The target is UPF0235 protein K1000chlam4_01067 from Chlamydiota.

Target sequence: MLRQTDQGIILSIKVIPKASQNKIVGWEEEFLKIRVAAPPDKGAANRELIRFLARELEIPQREVIILKGETSRKKEILLPTYIAQKIP

Starting binder sequence: QLLKVMREMYKFLEENVPDVGLALVLEPDGTLRVVLRNDGANVYSKEVKVSRKEYERIVLRLFEEFKKEAERKGEITAEDVKEIVKRIIESR

Computed backbone of the complex, before any changes:
Amino acid sequence: MLRQTDQGIILSIKVIPKASQNKIVGWEEEFLKIRVAAPPDKGAANRELIRFLARELEIPQREVIILKGETSRKKEILLPTYIAQKIP
Amino acid sequence: QLLKVMREMYKFLEENVPDVGLALVLEPDGTLRVVLRNDGANVYSKEVKVSRKEYERIVLRLFEEFKKEAERKGEITAEDVKEIVKRIIESR
């Protein structure tokens, strides 16, 4: 699910940790499923998620902000409005 | 207008404190979601109930304090940003 806010868009995701590679899997209802190639350690997985999304969307890592679910597989991510069309 | 101030504030942070990311997201129910990210980790996170007017005042005040700190010290650090954000959010 994508939502507009004054600061940007909020993307609801579901993280699948311990993957062999980083991959945007696809939508499952309101969640975009993303495989993350990192151990389930929350610091490592979150850093790899941010790095992966920043690279895929061609934005600086500082513009990828976990708003909710820092310790959960279900997260809300704040992203700049101008990349909305890049979300599959 | 508020969006112009927010854009200028985020540009200021990008130019002066590039390692931080600041989210100030007001939800329809009046919940302001505040997240400060530094170098890959969230270093401050708070949800507070505010009116639209309070949200606008908070944004304006934050930007004023960031500029004031940078002017006073000749620089502004990620820790300065965190302390200013925490102070303004928690003392509103």
């Amino acid at each position: 699910m994508l939502r507009q806010t004054d600061q940007g868009i909020i993307l609801s995701i579901k993280v699948i940790p311990k993957a062999s590679q980083n991959k945007i899997v696809g939508w499952e209802e309101e969640f975009l499923k993303i495989r993350v190639a990192a151990p389930p350690d929350k610091g490592a997985a979150n850093r790899e998620l941010i790095r992966f999304l920043a690279r895929e969307l061609e934005i600086p890592q500082r513009e990828v902000i976990i708003l909710k679910g820092e310790t959960s597989r279900k997260k809300e991510i704040l992203l700049p409005t101008y990349i909305a069309q890049k979300i599959p | 207008q508020l969006l112009k101030v927010m854009r200028e504030m985020y540009k200021f942070l990008e130019e002066n404190v590039p390692d931080v990311g600041l989210a100030l997201v007001l939800e329809p129910d009046g919940t302001l979601r505040v997240v400060l990210r530094n170098d890959g980790a969230n270093v401050y996170s708070k949800e507070v109930k505010v009116s639209r007017k309070e949200y606008e005042r908070i944004v304006l005040r934050l930007f004023e304090e960031f500029k004031k700190e940078a002017e006073r010290k000749g620089e502004i650090t990620a820790e300065d940003v965190k302390e200013i954000v925490k102070r303004i959010i928690e003392s509103r």

No experiment stands behind these structures or binding outcomes; all are computed predictions.

## Design 1

With glycine in place of the binder's Ser91, does predicted binding retain, exceed or fall short of that of the incumbent, the best design so far (here the starting binder)?

Result: It retains it, so the incumbent stays. Position 91 lies in the binder's third helix, near the chain's end. Neither residue makes a lasting contact with the target, which probably explains the indifference.

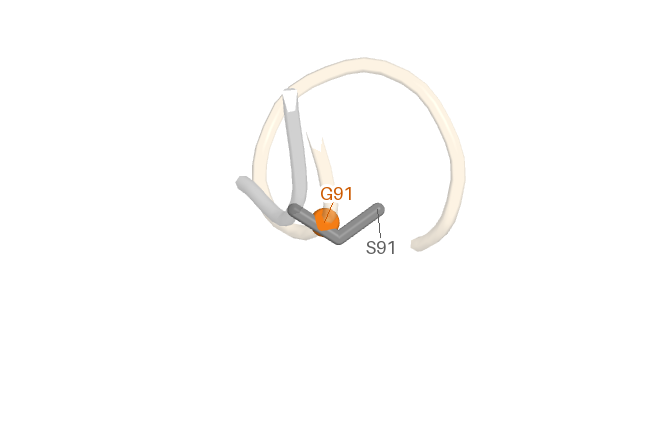
Glycine (orange) in place of Ser91 (gray), with no target residue (blue in these close-ups) near enough to be drawn. Dashes in these pictures mark polar contacts in a single prediction; the description keeps to bonds found in a majority of the models.

## Design 2

Could alanine in place of the binder's Pro18 give a tighter hold on the target?

Result: No, the predicted hold stays similar, and the mutation is dropped. This loop proline only grazes the target's Arg62, and alanine makes no stable contact. The binder's Arg37 shifts from the target's Ile50 to Arg62, with no evident net benefit.

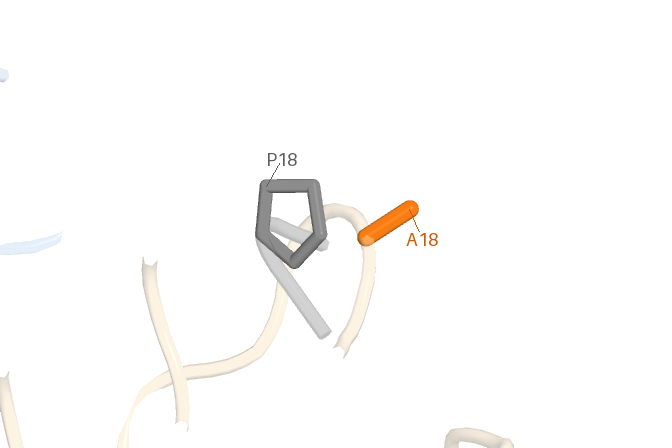
Alanine in place of Pro18, with the old binder overlaid on the new pose and no target residue close enough to show.

## Design 3

Claim: a variant with methionine in place of the binder's Val25 binds about as well as the incumbent. True or false?

Result: False; it is predicted to bind far worse and is discarded. Valine, on the first strand, nestles against the target's Thr5, Leu67 and Leu78. The methionine variant cannot be placed reliably on the target, so its contacts are unknown. The longer side chain may overfill a space suited to compact valine.

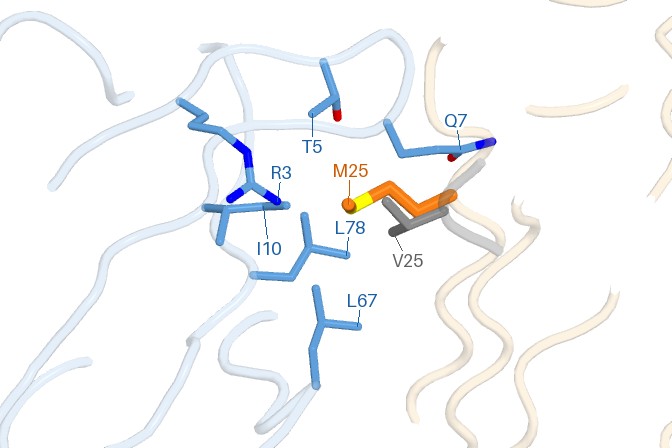
Methionine in place of Val25, with the target's Thr5, Leu67 and Leu78 among the residues shown.

## Design 4

What is your call on isoleucine in place of the binder's Arg52: keep, cut or indifferent?

Result: Cut; predicted binding worsens. Arginine, in the second helix, forms a salt bridge with Asp6 in a target loop. The variant's binding arrangement is too uncertain to interpret, but a branched, hydrophobic side chain may be a poor neighbor for that acidic group.

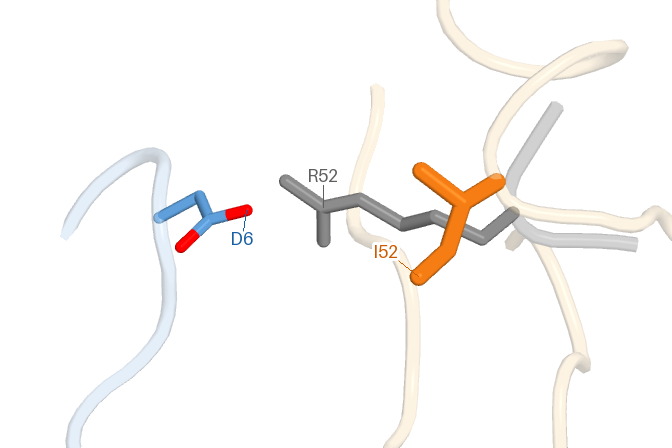
Isoleucine in place of Arg52, shown with the target's Asp6.

## Design 5

Could you tell me whether alanine in place of the binder's Arg33 loses or gains affinity relative to the incumbent?

Result: Neither gain nor loss is predicted, so arginine stays. From the second strand, it rests on the target's Leu67 and pairs with Glu76, but also lies near the target's like-charged Arg3. Alanine keeps only the Leu67 contact, so the lost attraction and relieved repulsion may cancel. Elsewhere, the binder's Glu47 gains a salt bridge to the target's Lys68.

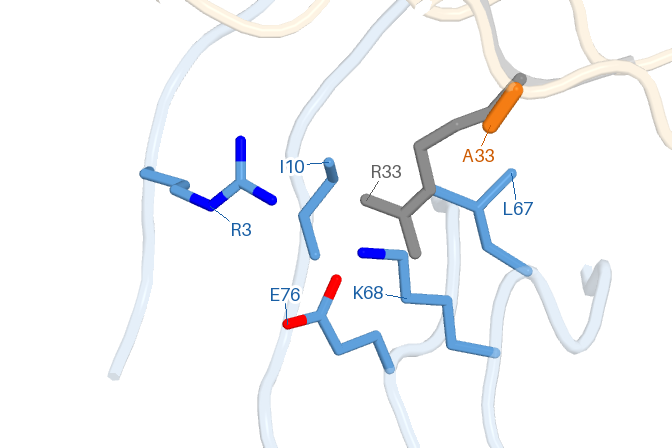
Alanine in place of Arg33, with target residues including Arg3, Leu67 and Glu76.

## Design 6

Determine whether lysine in place of the binder's Arg52 retains, exceeds or falls short of the incumbent's binding.

Result: It retains it in the prediction and is not adopted. Lysine loses the salt bridge to the target's Asp6 and forms no persistent contact, so that bridge appears dispensable. Compared with isoleucine, this suggests that a flexible, positive side chain matters more than the particular pairing.

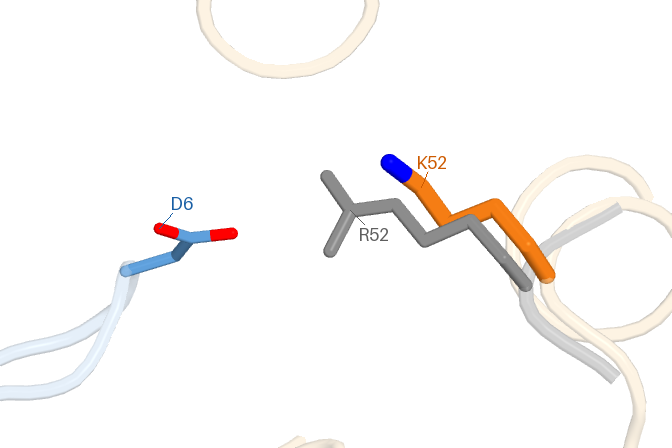
Lysine in place of Arg52, shown with the target's Asp6.

## Design 7

Could alanine in place of the binder's Glu14 tighten its hold on the target?

Result: Yes, a tighter hold is predicted, and this becomes the incumbent. Glutamate, in the first helix, lies against the target's Arg62 and forms a salt bridge with it, but also approaches the target's negative Glu63. Alanine still touches Arg62 while shedding both charge interactions. Relieving the repulsion may be worth more than the bridge.

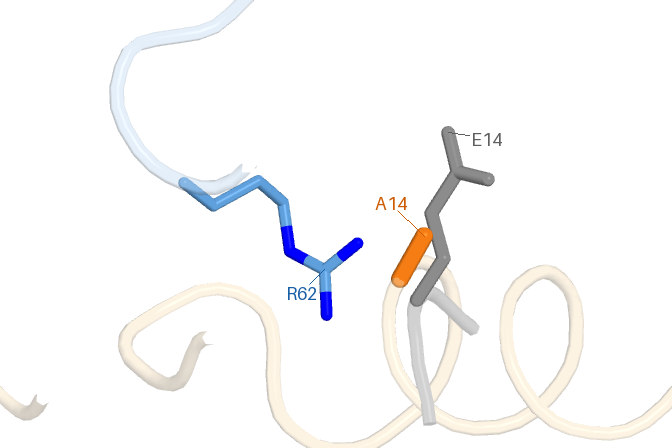
Alanine in place of Glu14, beside the target's Arg62.

## Design 8

Claim: with isoleucine in place of the binder's Val20, binding is about equal to the incumbent's. True or false?

Result: True, about equal as modelled, so valine stays. This first-strand residue hydrogen-bonds to the target's Arg62 through its backbone, whereas isoleucine only brushes Arg62. Neither that bond nor the extra side-chain carbon seems decisive.

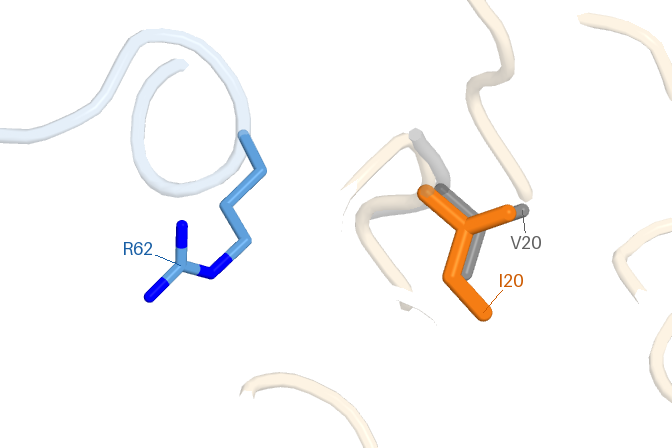
Isoleucine in place of Val20, shown with the target's Arg62.

## Design 9

Make a call on leucine in place of the binder's Asn42: keep, cut or indifferent?

Result: Keep; predicted binding improves greatly, making this the incumbent. Asparagine, on the third strand, hydrogen-bonds to the backbone of the target's Ile66, and both touches and hydrogen-bonds to the target's Glu70. Leucine keeps only the packing against Glu70. The binder's Arg37, however, now bonds to the Ile66 backbone and lies along the target's Ile65 and Ile66. The gain may come from letting Arg37 settle onto this strand.

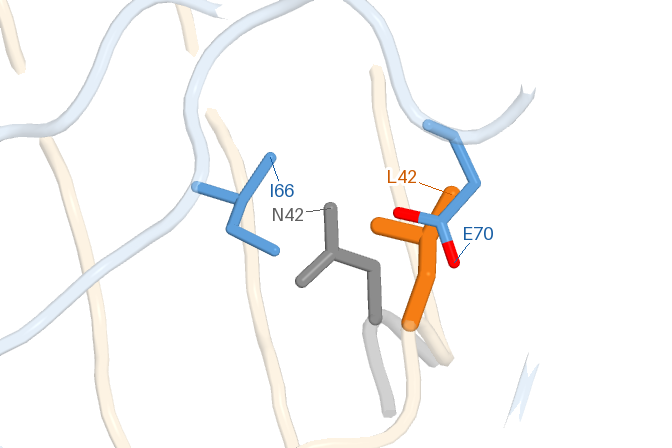
Leucine in place of Asn42, with the target's Ile66 and Glu70.

## Design 10

Would you say that phenylalanine in place of the binder's Pro18 loses or gains affinity relative to the incumbent?

Result: It loses predicted affinity and is set aside. Proline's faint contact with the target's Arg62 disappears, but alanine lost that too without penalty, so the contacts do not explain the decline. A bulky ring may simply suit this loop poorly.

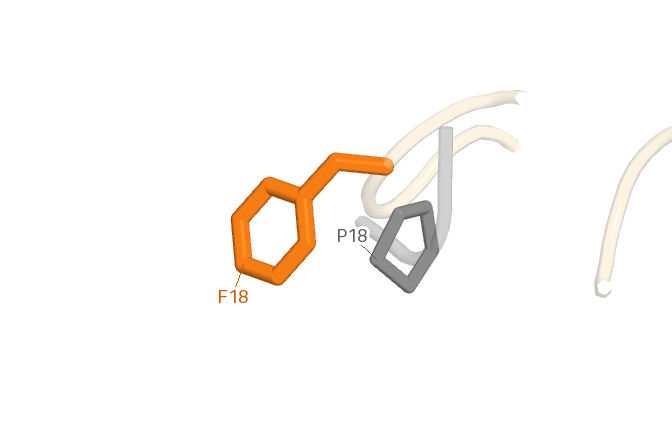
Phenylalanine in place of Pro18, with no target residue near enough to appear.

## Design 11

Does lysine in place of the binder's Ala23 retain, exceed or fall short of the incumbent's binding?

Result: It falls far short in the prediction and is rejected. Alanine, on the first strand, sits against the target's Ile65. Lysine reaches Leu78 as well, bringing a long, charged side chain onto a hydrophobic surface. The binder seems to shift in response: despite new contacts along this strand, its Leu3, Met6 and Tyr10 lose interactions with the target's Asp6 and Gln7.

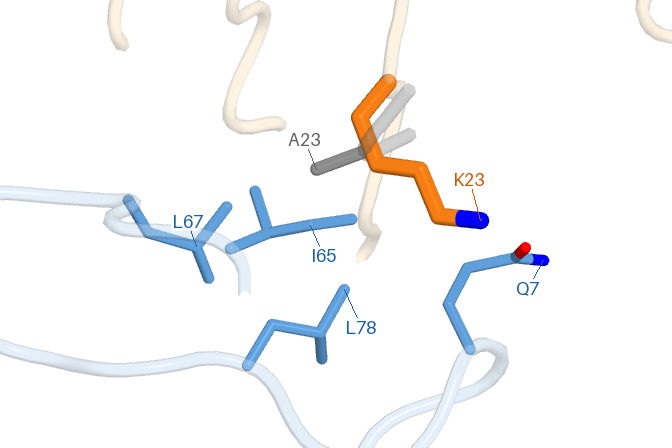
Lysine in place of Ala23, with the target's Gln7, Ile65, Leu67 and Leu78.

## Design 12

Could histidine in place of the binder's Glu27 give a firmer grip on the target?

Result: No, a looser grip is predicted, so glutamate stays. From the first strand, it forms a salt bridge with the target's Arg3. Histidine lacks the negative charge and only skims the target's Arg3 and Ile10. The binder's Arg33 also loses its bridge to the target's Glu76, but alanine at 33 tolerated that loss, making the Arg3 pairing the likelier cause.

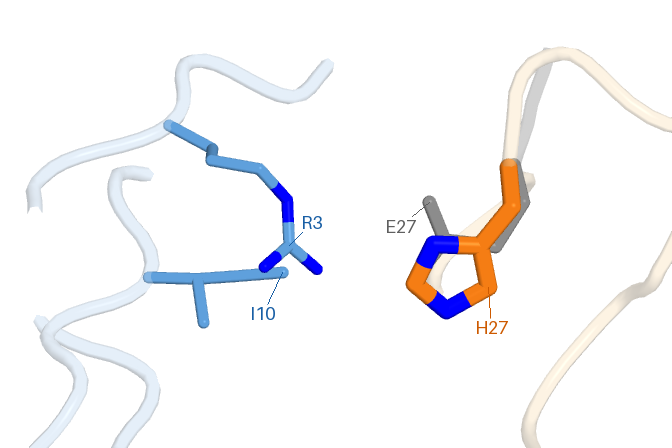
Histidine in place of Glu27, with the target's Arg3 and Ile10.

## Design 13

Claim: a variant with alanine in place of the binder's Val35 binds about as well as the incumbent. True or false?

Result: False; its computed binding is far worse, and valine is kept. Valine, on the second strand, presses against the target's Leu67, while alanine scarcely reaches Ile66 and Leu67. Removing the branches probably leaves a gap in the hydrophobic center of the interface.

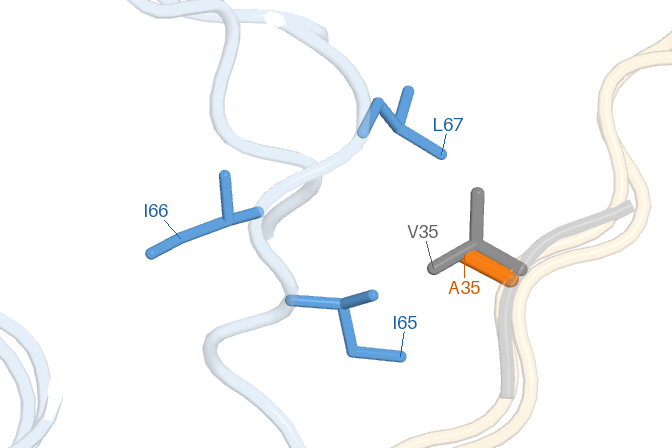
Alanine in place of Val35, with the target's Ile65, Ile66 and Leu67.

## Design 14

What is your call on leucine in place of the binder's Arg33: keep, cut or indifferent?

Result: Keep; predicted binding improves, and this is the new incumbent. Leucine gives up arginine's contacts with the target's Leu67 and Glu76, escapes the repulsion from Arg3, and rests against the target's Lys68. Alanine also removed the charge but brought no gain, so leucine's larger nonpolar surface probably contributes. The binder's Met6 also gains contact with the target's Asp6, though the binder's Glu27 now sits near the like-charged Glu76.

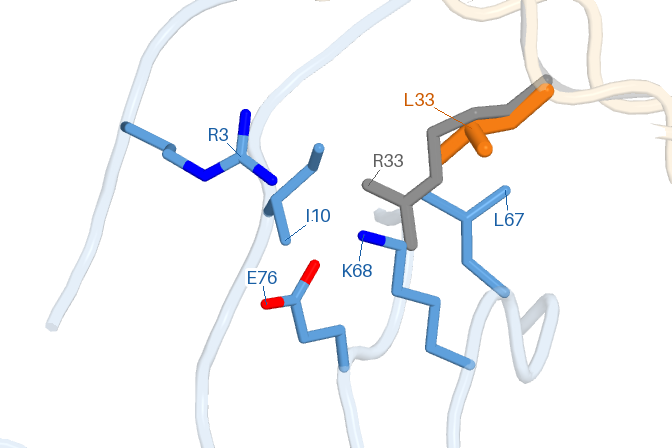
Leucine in place of Arg33, with target residues including Arg3, Leu67, Lys68 and Glu76.

## Design 15

Can you tell me whether glutamate in place of the binder's Gly21 loses or gains affinity relative to the incumbent?

Result: It loses a great deal of predicted affinity and is not carried forward. Glycine, on the first strand, lightly touches the target's Arg62 and Ile65. Glutamate presses against both without forming a salt bridge, and the binder's Arg37 loses its contact with Ile65. Although nearby backbone hydrogen bonds to Arg62 appear, crowding a charge against Ile65 probably costs more.

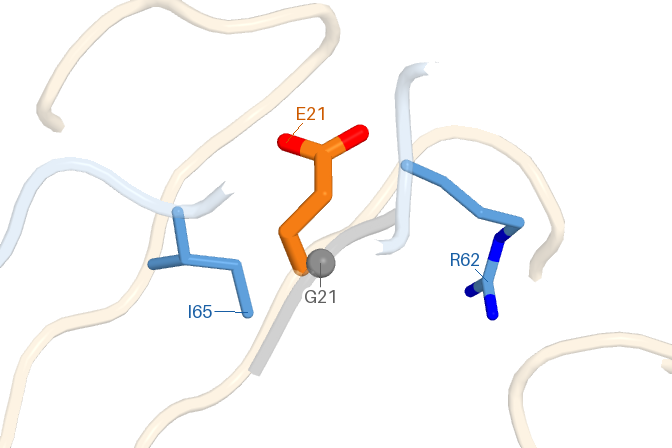
Glutamate in place of Gly21, with the target's Arg62 and Ile65.

## Design 16

Determine whether phenylalanine in place of the binder's Tyr55 retains, exceeds or falls short of the incumbent's binding.

Result: It falls far short as modelled, so tyrosine stays. Tyrosine, in the second helix, lies against the target's Asp6, which phenylalanine hardly reaches. The binder's Met6 also loses contact with the target's Asp6 and Gln7. The hydroxyl is the only chemical difference, so it may help seat this polar loop, although no hydrogen bond from it to the target is seen.

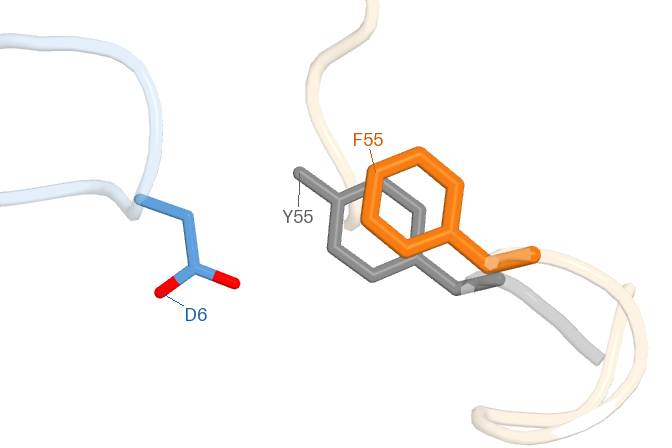
Phenylalanine in place of Tyr55, shown with the target's Asp6.

## Design 17

Could isoleucine in place of the binder's Arg37 give a tighter hold on the target?

Result: No, a far looser hold is predicted, and the incumbent stands. Arginine, on the second strand, lies along the target's Ile65 and Ile66, hydrogen-bonds to the Ile66 backbone and forms a salt bridge with Glu70. Isoleucine makes only glancing contacts with the target's Gln61, Arg62, Val64 and Ile65. It seemingly lacks both the reach and the polar tip this site needs.

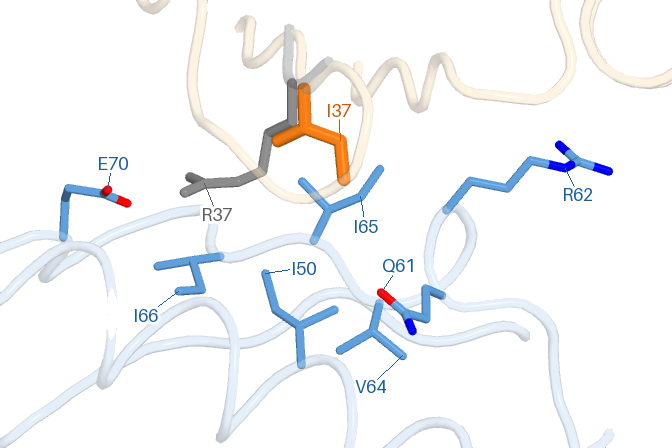
Isoleucine in place of Arg37, with target residues including Arg62, Ile65, Ile66 and Glu70.

## The overall best design

Design 14 is the best, carrying alanine in place of Glu14, leucine in place of Asn42 and leucine in place of Arg33. It is predicted to bind far better than the starting binder, with a confidently modelled interface.

Final binder sequence: QLLKVMREMYKFLAENVPDVGLALVLEPDGTLLVVLRNDGALVYSKEVKVSRKEYERIVLRLFEEFKKEAERKGEITAEDVKEIVKRIIESR

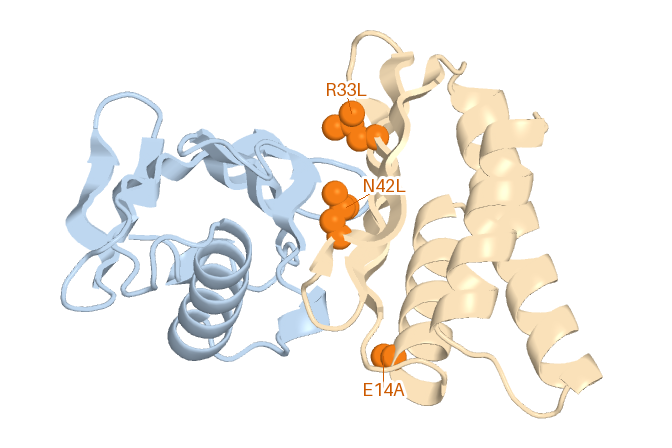
The whole final complex, with the target pale blue, the binder pale orange and the side chains that differ from the start as orange spheres.

## What this target wants

The predictions favor a close fit over the target's hydrophobic Ile65, Leu67 and Leu78. On the binder, that means glycine at 21, alanine at 23 and compact valines at 25 and 35. Long, charged side chains at 21 or 23, a longer one at 25 and a smaller one at 35 are all strongly disfavored.

Around this center, the predictions favor binder Arg37 reaching the target's Ile66 backbone and Glu70, and binder Glu27 pairing with the target's Arg3. Where a charge meets both attraction and repulsion, a nonpolar residue can do better, as with alanine at 14 and leucine at 33. Leucine at 42 is also favored, perhaps because it leaves the Ile66 backbone to Arg37.

The target's Asp6 and Gln7 loop is held by the binder's Leu3, Met6, Tyr10 and Tyr55 and by the backbone of Leu22 and Leu24. Here the predictions favor keeping the Tyr55 hydroxyl, and arginine or lysine rather than isoleucine at 52. Away from the main contacts, modest changes at binder positions 18, 20 and 91 make little predicted difference, but a bulky ring at 18 is best avoided.